User: Which surface of the target, a DUF86 domain-containing protein from Sphingobium, does this antibody Fv cover?

Target: MSEWDRDRDLLELIIELIGHVQRRVPKLTAADFLVDKDEIDLTAFRLLHIGEATNKLSPEFKARYPAMPWADIYRMRNIISHDYFGLDPHIVWQTAMHGMEELLVICRAELNSLN

Starting design: VH: EVQLQESGPSLVKPSQTLSLTCSVTGDSVTSGLWSWIRKFPGNKLEYMGYILSEDFINYHPSLKSRISITRDTSKNQYYLQLNSVTTEDTATYYCARGLFDYWGQGTSVTVSS VL: DIVLTQSPATLSVTPGDSVSLSCRASQSVTWLLHWYQQKSHESPRLLIKYEDVRMSGIPSRFSGSGSGTDFTLSINSVETEDFGMYFCQQNYNTPYTFGGGTKLEIK

Expert: It covers a mostly helical face. The light chain lies over I15 to K27 and reaches R108, while the heavy chain meets acidic E101 and E102 and hydrophobic V105 and I106. Target residues have no prefix; H: and L: mark the antibody chains, each numbered sequentially. All structures here are modelled, and all binding effects are predicted from them rather than measured.

User: What do H:L33G and L:Y50F do together?

Expert: H:L33 in CDR-H1 rests against E101 and V105, and L:Y50 in CDR-L2 hydrogen-bonds to Q22. Computed binding goes down sharply, and the mutant cannot be placed reliably. Losing either the leucine side chain or the hydroxyl could be responsible.

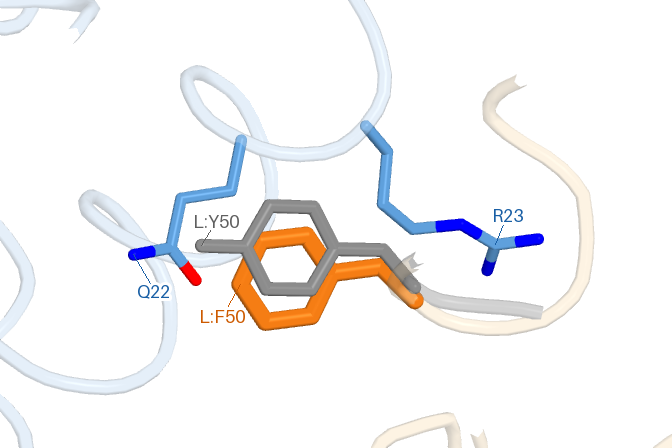
L:Y50F near Q22 and R23, overlaid on the earlier pose, with the old side chain gray, the new one orange and target residues blue. Only one of the repeated predictions is pictured each time, with dashes for its possible hydrogen bonds; the description keeps to bonds found in a majority of the models.

User: What about L:Y92W?

Expert: This CDR-L3 tyrosine lies against R108 and hydrogen-bonds to it through the backbone. Predicted binding is improved, making this mutant the working design. Tryptophan keeps both interactions and reaches I15, while L:Y50 gains contact with P26. The larger ring probably buries more hydrophobic surface.

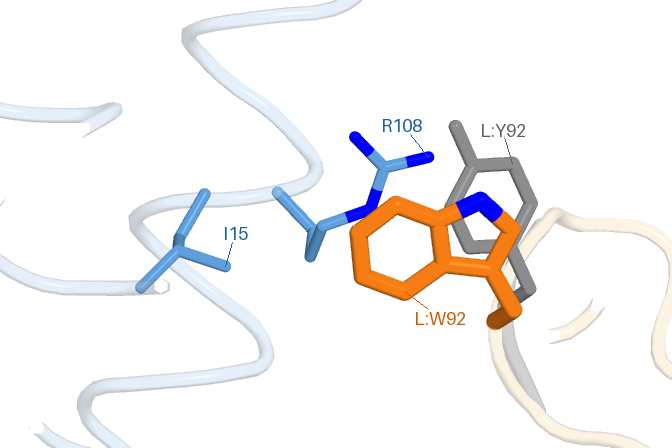
L:Y92W with I15 and R108.

User: And H:S53W with L:D52Q?

Expert: H:S53 in CDR-H2 grazes A67, and L:D52 in CDR-L2 forms a salt bridge with K27. The mutant is far inferior by the score and has no dependable pose. Added bulk, lost charge or both may be the cause.

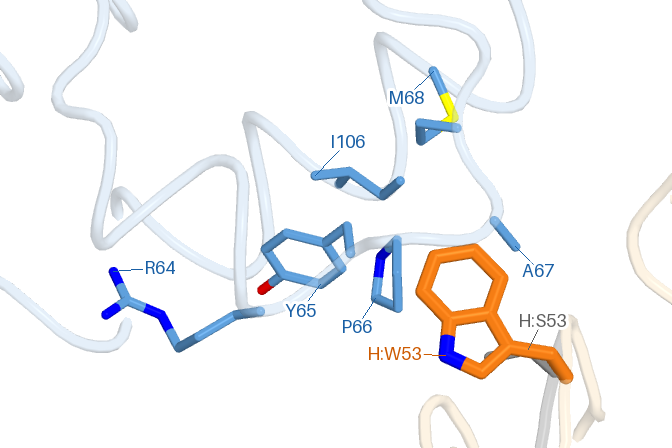
H:S53W overlaid on the earlier pose, near R64 to M68 and I106.

User: How does L:N93E fare?

Expert: The asparagine, in CDR-L3, hydrogen-bonds to R108. The substitution is predicted to stabilize the complex and joins the working design. Glutamate only brushes R108, so direct contacts don't explain the gain, though longer-range charge attraction might.

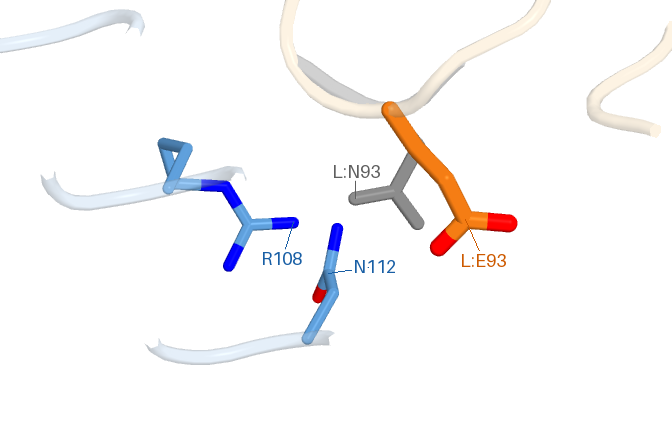
L:N93E with R108 and N112.

User: What happens with L:D52Y?

Expert: The aspartate pairs with K27, and replacing it reduces predicted binding. Tyrosine leans on K27 and hydrogen-bonds to the R23 backbone, which apparently does not make up for the salt bridge.

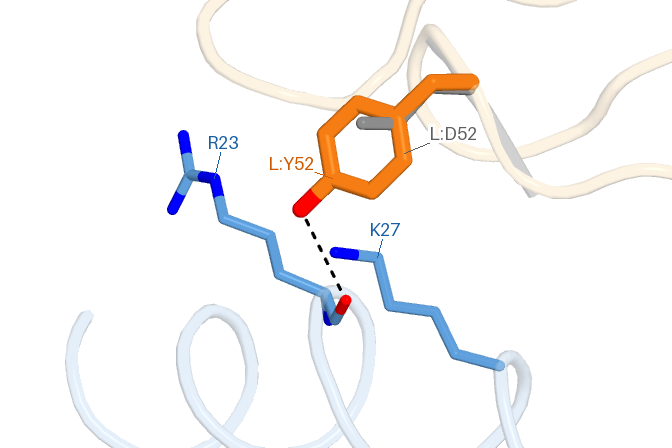
L:D52Y with R23 and K27.

User: And H:G98Y, in CDR-H3?

Expert: The glycine makes only marginal contact with E101. Computed binding goes down steeply. Tyrosine reaches E101 and V105, but H:L33 and H:L99 both lose E101, suggesting that the ring crowds out its neighbors.

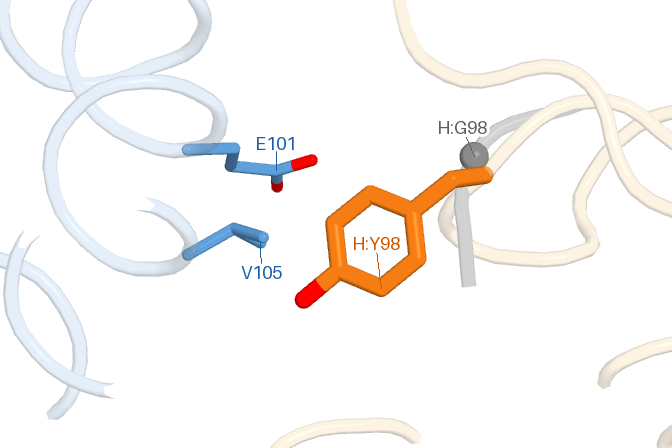
H:G98Y with E101 and V105.

User: What about L:Y50I plus L:E51A?

Expert: L:Y50 hydrogen-bonds to Q22 and touches P26, while L:E51 forms a salt bridge with R23. The pair is predicted to destabilize the complex greatly. No trustworthy pose emerges, and either lost anchor could account for that.

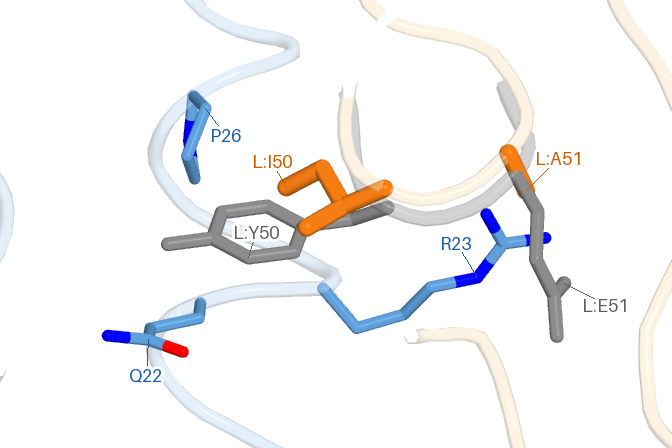
L:Y50I and L:E51A with Q22, R23 and P26.

User: What comes of H:L33I with H:Y50M?

Expert: H:L33 contacts E101 and V105, and H:Y50 in CDR-H2 also meets V105. This mutant is superior by the score, so both substitutions enter the working design. Isoleucine adds E102, whereas methionine hardly reaches V105. Elsewhere H:L52 gains V105, H:D55 meets P66, and H:D101 comes near the like-charged E101. Closer packing may outweigh that repulsion, but neither substitution can be credited alone.

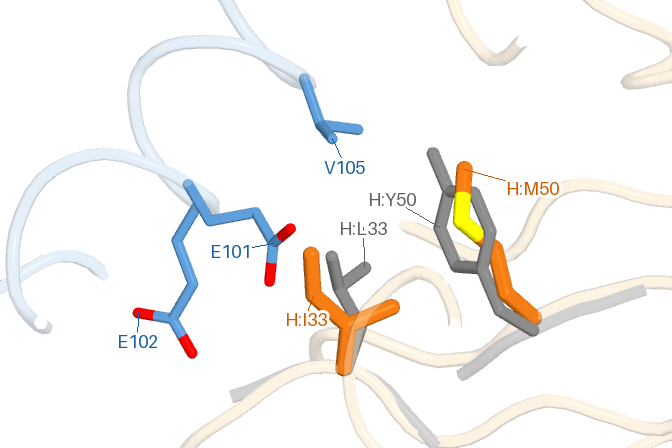
H:L33I and H:Y50M with E101, E102 and V105.

User: What does L:Y50G do?

Expert: The tyrosine lies against Q22 and hydrogen-bonds to it. Predicted binding is greatly reduced. Glycine makes no lasting contact, H:L52 loses V105 and H:L99 loses E101, so the ring may help seat the whole Fv.

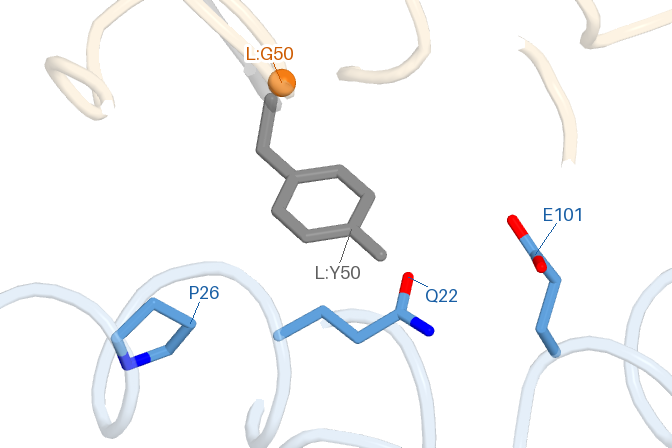
L:Y50G with Q22, P26 and E101.

User: And H:G32K with L:E93S?

Expert: The H:G32 backbone in CDR-H1 hydrogen-bonds to E102, and L:E93 skims R108. Computed binding goes down. Lysine and serine scarcely touch those respective partners. The backbone bond passes to H:I33, which loses E101, and H:L52 loses V105. A rearranged loop or the missing charge near R108 could be at fault.

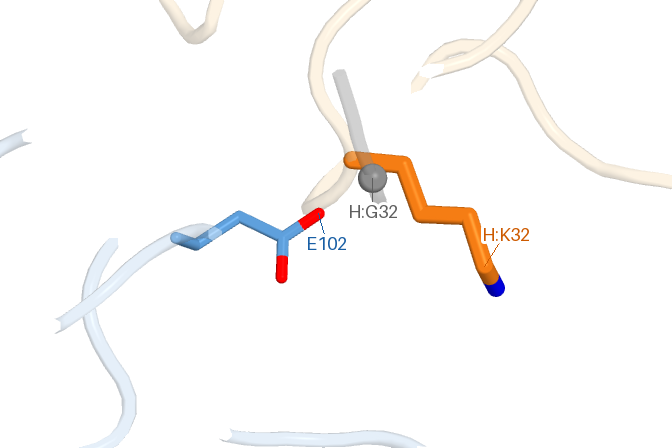
H:G32K with E102.

User: How about H:L99V?

Expert: This CDR-H3 leucine sits against E101. Predicted binding is essentially unchanged, and the working design keeps leucine. L:W31 loses I18, but valine still reaches E101, which seems to suffice.

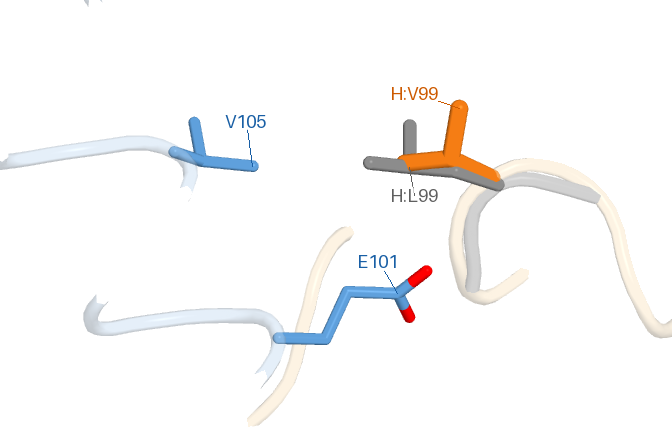
H:L99V with E101 and V105.

User: What about H:I33V with H:D55F?

Expert: H:I33 contacts E101, E102 and V105, and H:D55 in CDR-H2 touches P66. By the score, the mutant is much inferior. The pose shifts, with phenylalanine still on P66 but valine only grazing V105. Shortening H:I33 is a plausible cause, though it is not tested alone.

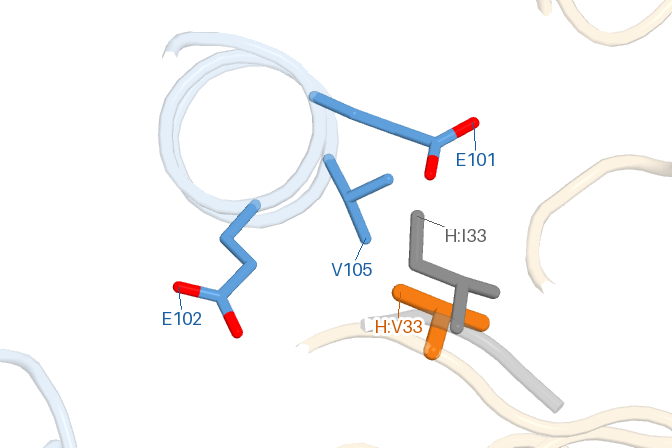
H:I33V with E101, E102 and V105.

User: And L:Y50H?

Expert: Tyrosine offers Q22 both packing and a hydrogen bond. Computed binding holds about level, and tyrosine stays. Histidine touches Q22 without that bond, hinting that a ring matters more. However, the pose shifts, with the heavy chain gaining contacts at R64 and Y65 and shedding some at E101, E102 and V105, so compensation is possible.

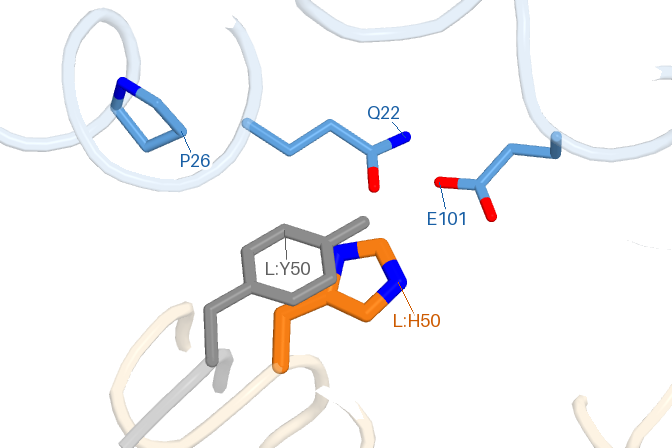
L:Y50H with Q22, P26 and E101.

User: What does H:G98Y do in the current working design?

Expert: The glycine still lies just within reach of E101. Predicted binding is again greatly reduced. This time the pose moves, tyrosine finds no stable partner, and H:I33 and H:L99 lose E101. Both results suggest there is too little room for the ring.

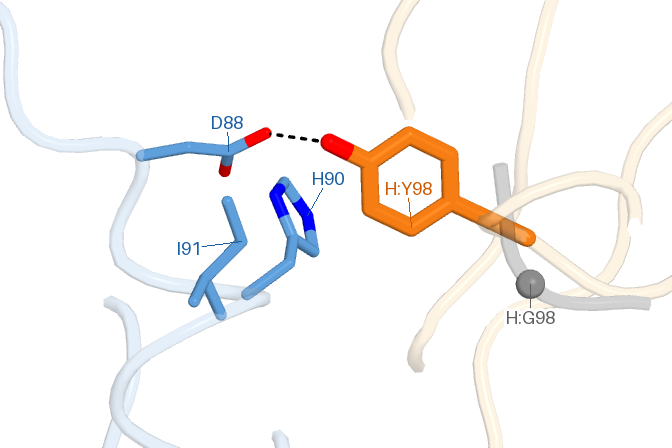
H:G98Y with D88, H90 and I91, the old binder overlaid on the new pose.

User: How does H:L52I compare?

Expert: This CDR-H2 leucine covers E102, V105 and I106. The score is about even, so leucine remains. Isoleucine keeps E102 and V105, and losing I106 appears to cost little.

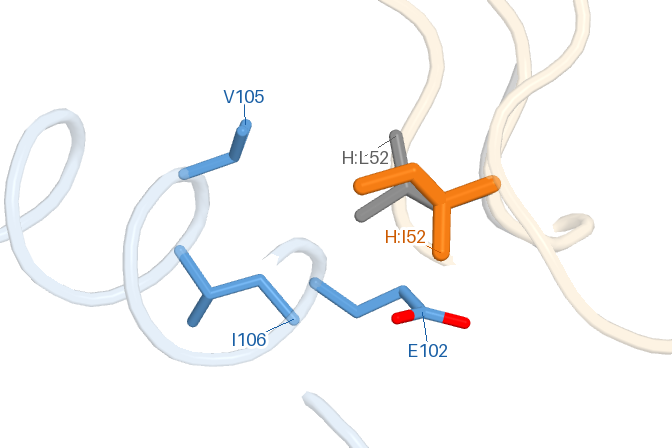
H:L52I with E102, V105 and I106.

User: What about H:F56L with L:W92Y?

Expert: H:F56 in CDR-H2 nestles among Y65, V105, I106 and A109, while L:W92 spans I15 and R108. The pair is predicted to destabilize the complex. Leucine retains only Y65, and tyrosine gives up I15. New hydrogen bonds, from L:Y92 to R108 and H:S53 to E102, seemingly cannot offset the lost packing. The reversion alone might explain the drop.

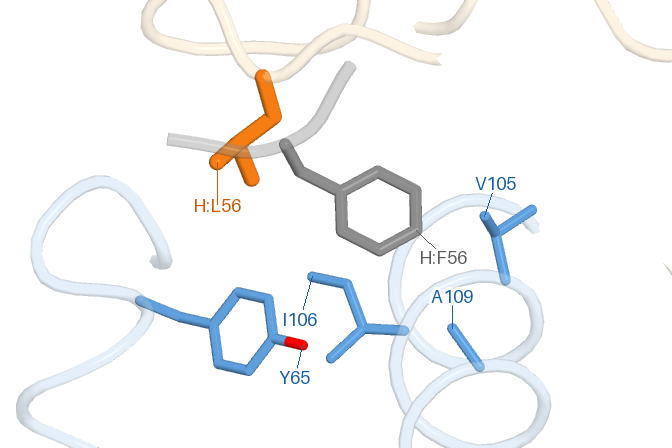
H:F56L with Y65, V105, I106 and A109.

User: And H:F56M with H:L99K?

Expert: H:F56 occupies that same hydrophobic patch, and H:L99 rests on E101. Computed binding goes far down, leaving the pose uncertain. Removing the ring or burying a charge could be costly, even with acidic E101 nearby.

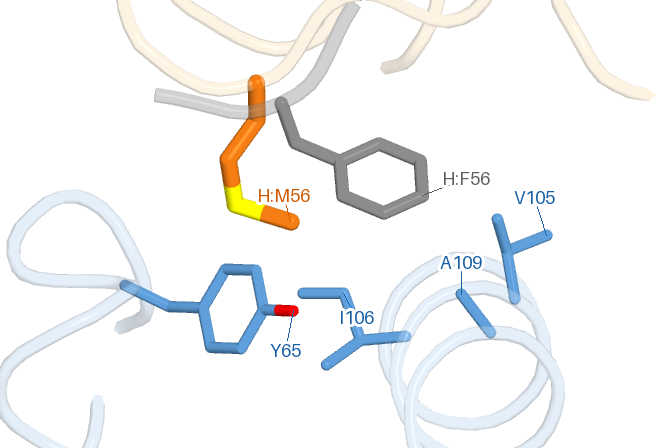
H:F56M overlaid on the earlier pose, with Y65, V105, I106 and A109.

User: What does H:D55N change?

Expert: The aspartate touches P66. Predicted binding stays about the same, and the substitution is not kept. Asparagine also touches P66, so the charge probably matters little here.

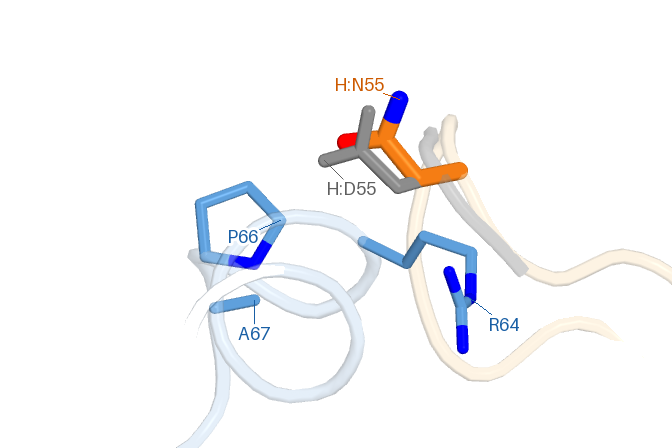
H:D55N with R64, P66 and A67.

User: Which design is best overall?

Expert: The one carrying H:L33I, H:Y50M, L:Y92W and L:N93E is far superior to the start by the score, and its interface is predicted with confidence.

Final design: VH: EVQLQESGPSLVKPSQTLSLTCSVTGDSVTSGIWSWIRKFPGNKLEYMGMILSEDFINYHPSLKSRISITRDTSKNQYYLQLNSVTTEDTATYYCARGLFDYWGQGTSVTVSS VL: DIVLTQSPATLSVTPGDSVSLSCRASQSVTWLLHWYQQKSHESPRLLIKYEDVRMSGIPSRFSGSGSGTDFTLSINSVETEDFGMYFCQQNWETPYTFGGGTKLEIK

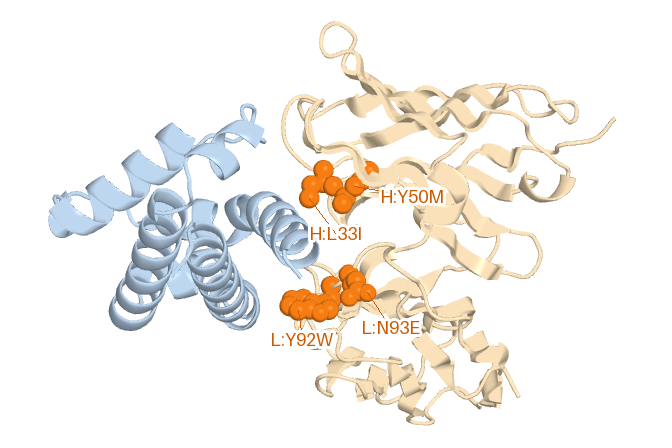
The final complex, with the target pale blue, the binder pale orange and side chains that differ from the start as orange spheres.

User: What does this target want from a binder?

Expert: The predictions favor hydrophobic cover around V105 and I106, supplied by H:I33 (alongside H:M50), leucine or isoleucine at H:52, and the H:F56 ring. By E101, they accept leucine or valine at H:99 and prefer glycine to tyrosine at H:98. L:K49 forms a salt bridge with E101, and the H:G32 backbone bonds to E102.

On the light-chain side, they favor tryptophan at L:92 spanning I15 and R108, glutamate at L:93, and tyrosine or histidine at L:50 against Q22. Acidic L:E51 and L:D52 pair with R23 and K27. L:W31 lies broadly along I15 to R23, though no mutant tests it.

They argue against bulk at H:98, stripping the side chain from L:50 and trading the L:D52 salt bridge for packing. Shrinking H:I33 or replacing H:F56 also looks unfavorable, although that evidence comes only from paired substitutions.